The surface this binder covers is a patchwork of helices and loops on a serine/threonine phosphatase domain-containing protein from Campylobacterales. It offers a mixed chemistry, with aromatic and other hydrophobic side chains lying among acidic, basic and neutral polar ones. The binder is a 79-residue miniprotein.

The target sequence: MQKHYIIGDIHGEYQKLLALIAKLPKNAKLIFVGDLIDRGLESREIVEYIRENNHQVVRGNHEQFMIEDGQKLIENLLADIEVAMNNVWIFAGGIETLISYGLLEKQEDVYQFVKSIEGIDALQSDIEWMKSLPLYIKMPNPHNLNLPIVISHASIGDFWDLEETNYKHFEFYIMTNRRRPSADAPIFNIYGHTNVNSVVIGKNFVNLDTGCGRGDDGKLSAYCVETKEDFEV

The starting binder: GATLIDLEPMTPDEADDLLFFLFSGGFDSVSKKVPDTENYEFVGLTTYEEDGIDYVLIHLRNDITGQDYYLRVPLREPN

Every structure and outcome here comes from computation, and none has been measured. Each step makes one or more substitutions in the running best, which at first is the starting binder, a design with no reliably predicted position on the target.

For step 1, let's talk about D to S at position 13 together with F to M at position 20. The pair is predicted to hurt binding and is dropped. Both sit in the binder's first helix, which gives up a negative charge and trades an aromatic ring for a flexible side chain. Neither version docks convincingly, and the two effects cannot be separated.

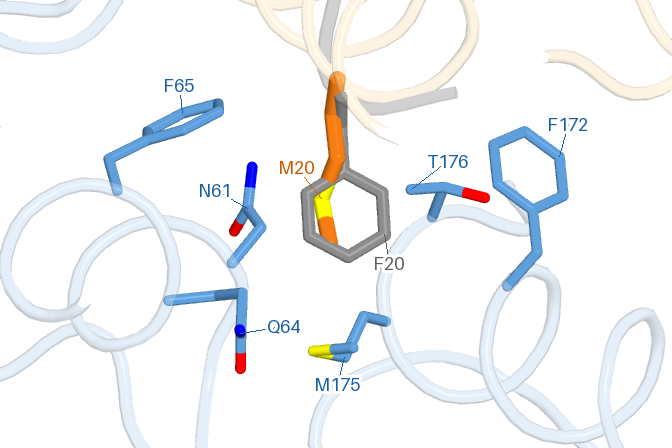
F to M at position 20, with the old side chain in gray, the new one in orange, and target residues including F65, F172 and M175 in blue. The close-ups each come from a single predicted structure, whose polar contacts are dashed; the text goes by what most predictions agree on, which may be fewer bonds.

The prediction for step 2, D to E at position 17, is impaired binding. Glutamate keeps the charge at this first-helix position and carries it one carbon farther out. That suggests charge alone is not enough here, though there is no dependable pose to check the idea against.

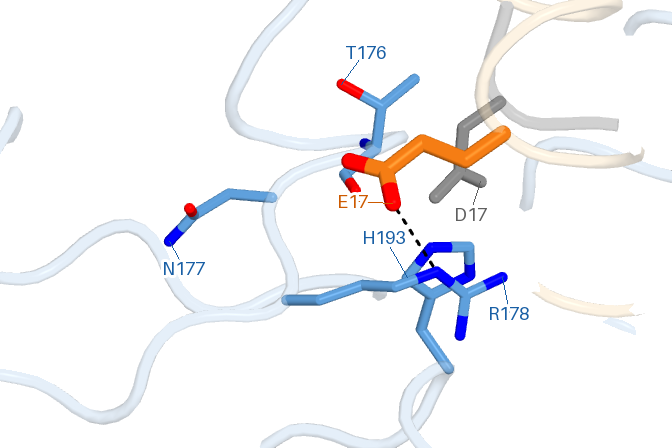
D to E at position 17, with target residues T176, N177, R178 and H193.

After step 3, F to Y at position 20 plus F to H at position 42, the predicted affinity is lower. One ring in the helix gains a hydroxyl, and another in the binder's second strand becomes smaller and more polar. Lost hydrophobic character could be the cost, but the placement is too uncertain to say, and both phenylalanines stay.

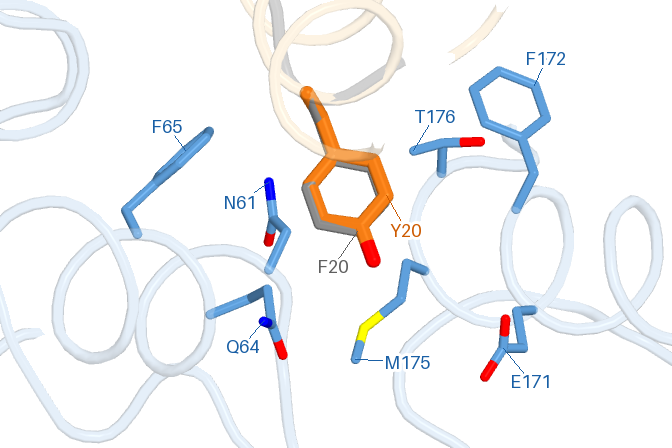
F to Y at position 20, with target residues including F65, E171, F172 and M175.

Step 4 is L to A at position 19: modelled binding deteriorates versus the running best. Alanine suits a helix well, but it removes most of leucine's greasy surface. Without a settled pose, lost packing is only a plausible explanation.

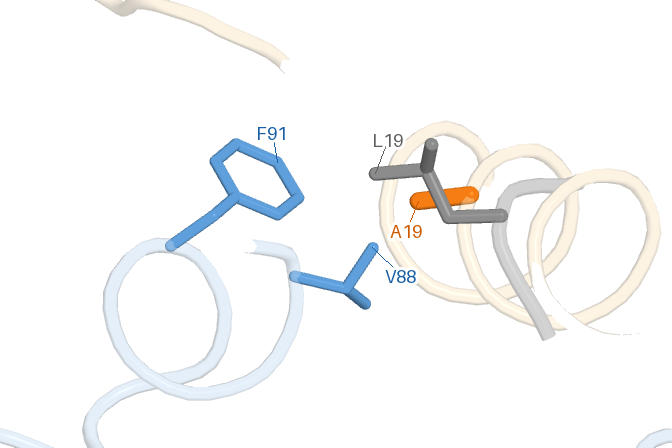
L to A at position 19, with target residues V88 and F91.

For step 5, consider D to H at position 17. It is expected to hurt binding. A small acid becomes a larger, mostly neutral ring, and the binder still has no well-defined position from which to read contacts.

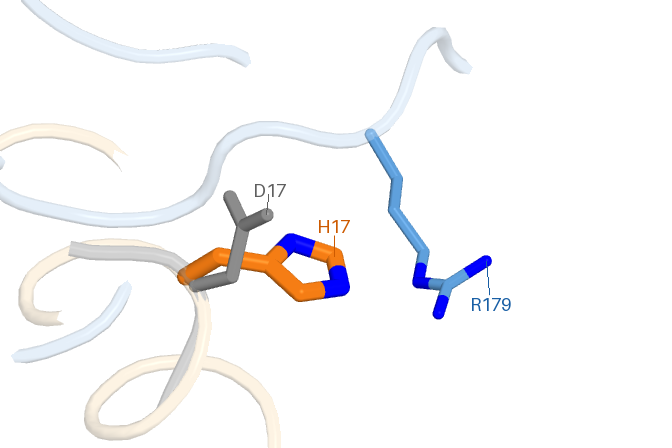
D to H at position 17, with the old binder laid onto the new pose and target residue R179 drawn.

The computed result for step 6, F to Y at position 20 with L to R at position 45, is impaired binding. The helix again gains a hydroxyl, while the second strand swaps a hydrophobic side chain for a long, positive one. Tyrosine has now appeared in two unfavorable pairs, but never alone, so it cannot take the blame. The docking remains unresolved.

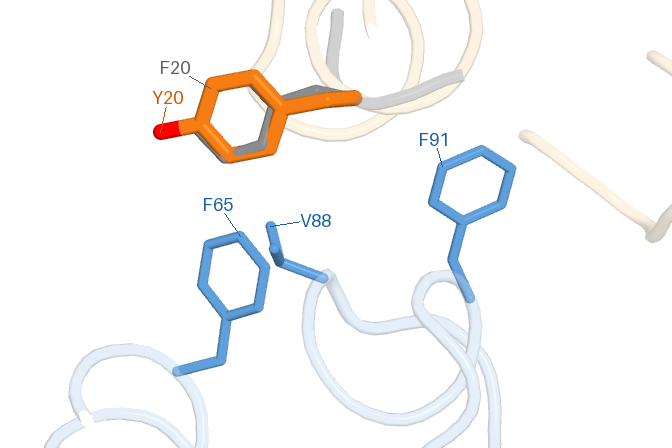
F to Y at position 20, with the old binder laid onto the new pose beside target residues F65, V88 and F91.

After step 7, D to S at position 17, the expected affinity is lower. Serine is small and polar but carries no charge. There are no trustworthy contacts to explain it, yet aspartate has now outranked glutamate, histidine and serine at this spot.

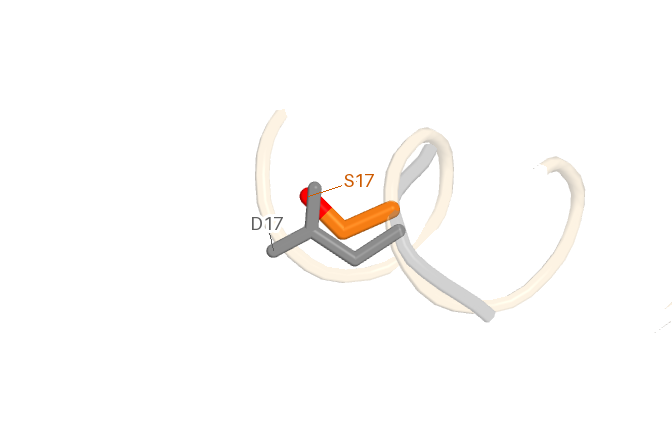
D to S at position 17, with the old binder laid onto the new pose and no target residue near enough to draw.

Step 8 is L to F at position 45: predicted binding falls below the running best, which is still the starting binder. The strand position stays hydrophobic but becomes bulkier and flatter. Shape may therefore matter, although neither complex is defined well enough to show how.

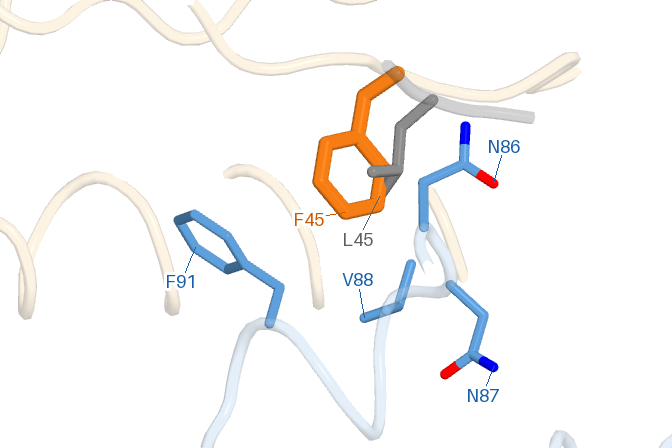
L to F at position 45, with target residues N86, N87, V88 and F91.

For step 9, let's talk about P to Q at position 12. It helps predicted binding greatly, and this variant becomes the running best. With proline near the start of the first helix, the binder had no clear placement. With glutamine it has one, and the new side chain rests against target F91 while hydrogen bonding to that residue's backbone. Proline cannot donate such a bond, so a reasonable inference is that glutamine helps anchor this end of the helix. Freeing the backbone from proline's ring may also contribute.

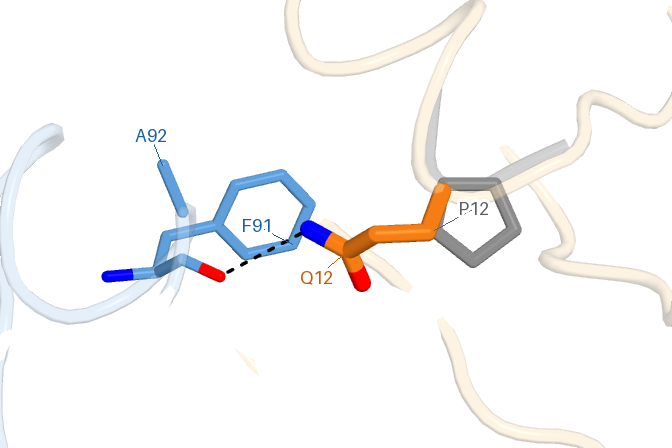
P to Q at position 12, with target residues F91 and A92.

The prediction for step 10, Q to R at position 12 with A to V at position 15, is severely impaired binding, so Q12 and A15 stay. Locally, little changes: arginine keeps the packing and the hydrogen bond to the backbone of target F91, and valine touches F91 as alanine did. The losses lie elsewhere. Binder D13 loses its salt bridge to target R39, and binder L45 and L75 lose their packing against target N87 and F91, respectively. Extra bulk around F91 may nudge the binder out of position, but either substitution could be responsible.

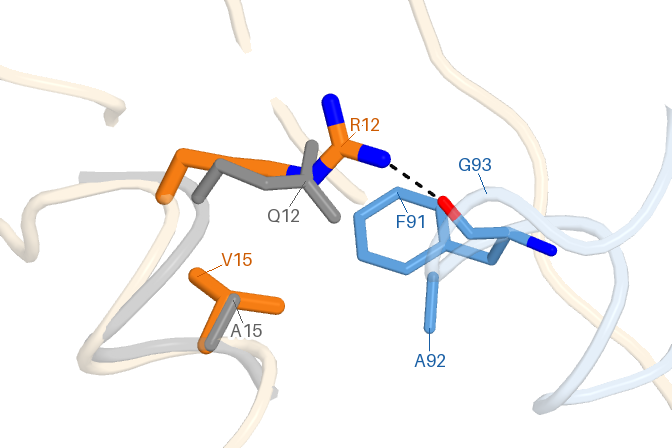
Q to R at position 12 and A to V at position 15, with target residues F91, A92 and G93.

After step 11, D to N at position 17, the computed affinity is far lower. In the running best, this aspartate lies against target R178, forms a salt bridge with it, and hydrogen bonds to target H193. Asparagine is almost the same size but neutral, and with it the binder no longer docks reliably. Taken with the glutamate, histidine and serine variants, this suggests that the site needs both a negative charge and a short reach. D17 is kept.

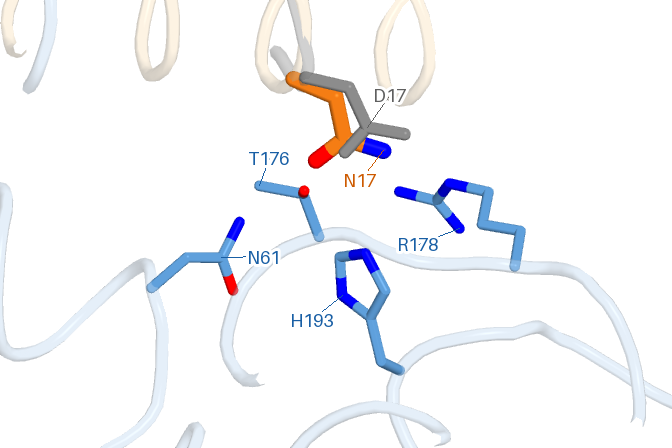
D to N at position 17, with the variant laid onto the earlier design's pose beside target residues N61, T176, R178 and H193.

Step 12 is F to R at position 23: modelled binding improves over the running best, and the substitution is carried forward. The phenylalanine in the first helix lay against target F65, E68 and D69, which put a greasy ring next to acidic side chains. Arginine forms salt bridges with E68 and D69 while packing against E68 and target V88. It also comes close to the positive charge of target K72, but the better match to the acids appears to outweigh any repulsion.

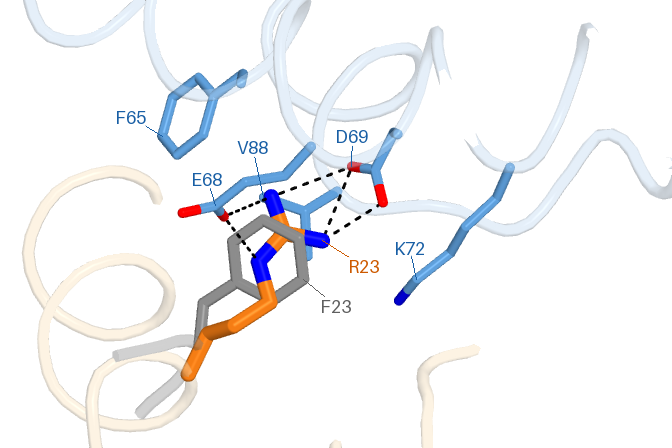
F to R at position 23, with target residues F65, E68, D69, K72 and V88.

For step 13, take F to E at position 21 together with G to L at position 26. The pair is predicted to help binding, and both join the running best. In the helix, glutamate leans on target F172 as phenylalanine did. In the following loop, glycine had no consistent contact, whereas leucine nestles against target K168, H169 and F172. Nearby, binder S24 gains a backbone hydrogen bond to K168, and binder D28 gains a hydrogen bond to H169. The newly engaged loop is an appealing explanation, but neither substitution was tried alone, so the credit belongs to the pair.

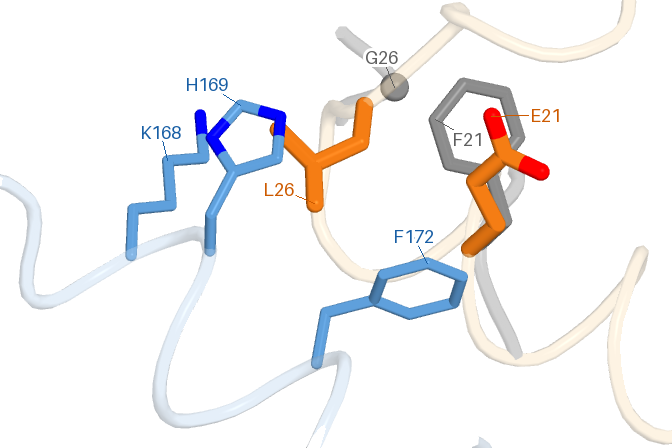
G to L at position 26 and F to E at position 21, with target residues K168, H169 and F172.

The computed result for step 14, D to E at position 16, is essentially unaltered binding. Aspartate in this helix position makes a salt bridge to target R39 and touches target A92. Glutamate keeps those interactions, adding a hydrogen bond to target H62 and packing against target F91, while binder S24 loses its backbone hydrogen bond to target K168. The gains and the loss may roughly cancel, and D16 stays.

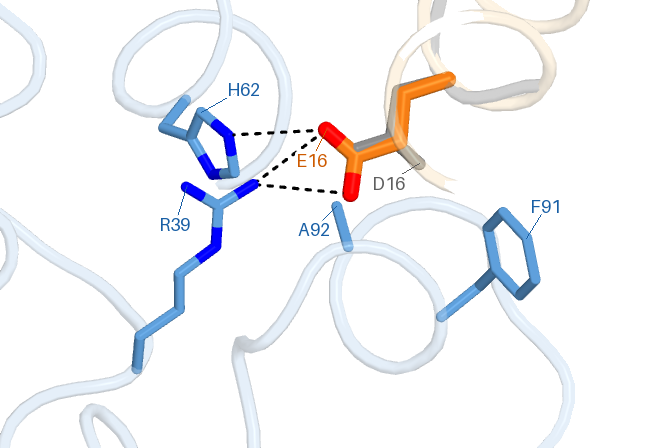
D to E at position 16, with target residues R39, H62, F91 and A92.

After step 15, L to S at position 45, the predicted affinity is lower, so leucine is retained. From the second strand, leucine fits against target N86, N87 and V88 and makes a backbone hydrogen bond to N86. Serine only grazes N86 and V88. Farther away, binder D17 loses contact with target T176 and its hydrogen bond to target H193, and the bond between binder S24 and target K168 goes too. Since phenylalanine also fared worse, as did arginine within a pair, a medium-sized hydrophobic side chain seems to seat this strand best.

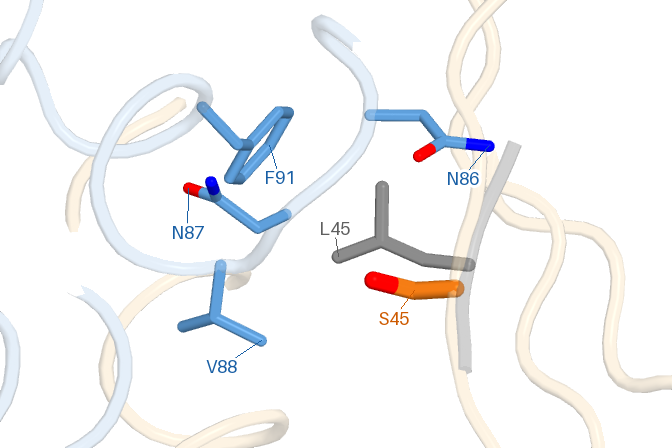
L to S at position 45, with target residues N86, N87, V88 and F91.

Step 16 is K to D at position 32: predicted binding holds about steady versus the running best, which keeps its lysine. Neither side chain makes lasting contact with the target from this binder loop, which probably explains why reversing the charge matters so little.

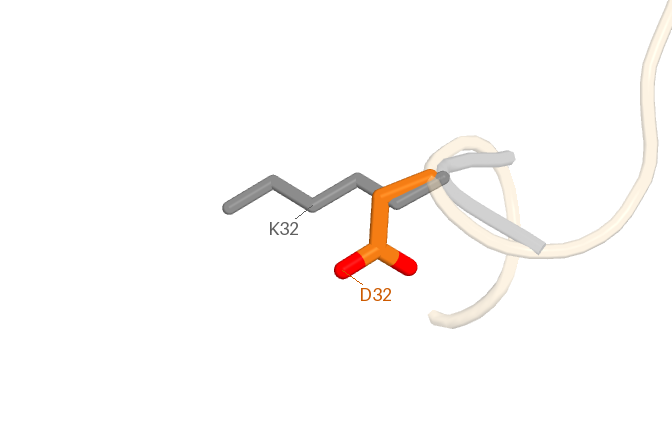
K to D at position 32, with no target residue near enough to draw.

The best design overall is the one from step 13. It carries P to Q at position 12, F to E at position 21, F to R at position 23 and G to L at position 26. Its predicted binding is far better than the starting binder's, and its interface is modelled with confidence.

Its sequence: GATLIDLEPMTQDEADDLLFELRSGLFDSVSKKVPDTENYEFVGLTTYEEDGIDYVLIHLRNDITGQDYYLRVPLREPN

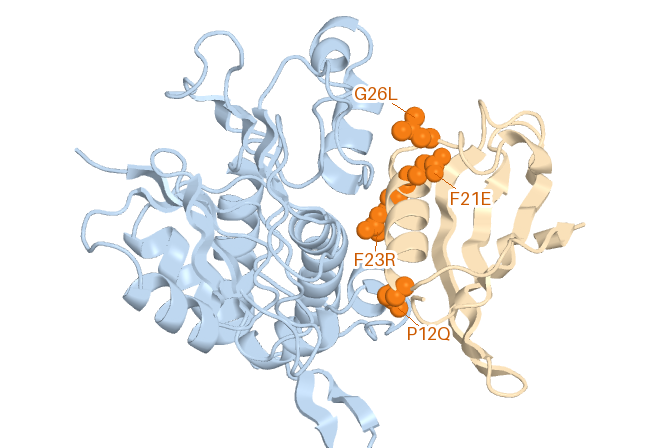
The whole final complex, with the target in pale blue, the binder in pale orange, and the side chains that differ from the start as orange spheres.

So what does this target want from a binder? The predictions favor a helix that matches each patch it crosses. Acidic binder residues D13, D16 and D17 meet the basic patch formed by target R39, R178 and R214. Position 17 appears to need aspartate specifically, while position 16 also accepts glutamate. Farther along, a positive side chain at position 23 suits target E68 and D69.

Around target V88 and F91, the favored binder has a hydrogen-bonding glutamine at 12, a small alanine at 15 and leucines at 19 and 45, supported by its F42, T47, V56 and L75. Binder F20 lies among target F65, F172 and M175. A hydrophobic L26, introduced together with E21, extends the interface over target K168 and H169.

The predictions argue against proline at 12, neutralizing or lengthening D17, trimming L19, and making L45 either small and polar or aromatic. They also disfavor enlarging positions 12 and 15 together, and every pair that replaced F20 fared worse, although that evidence does not single out the ring itself.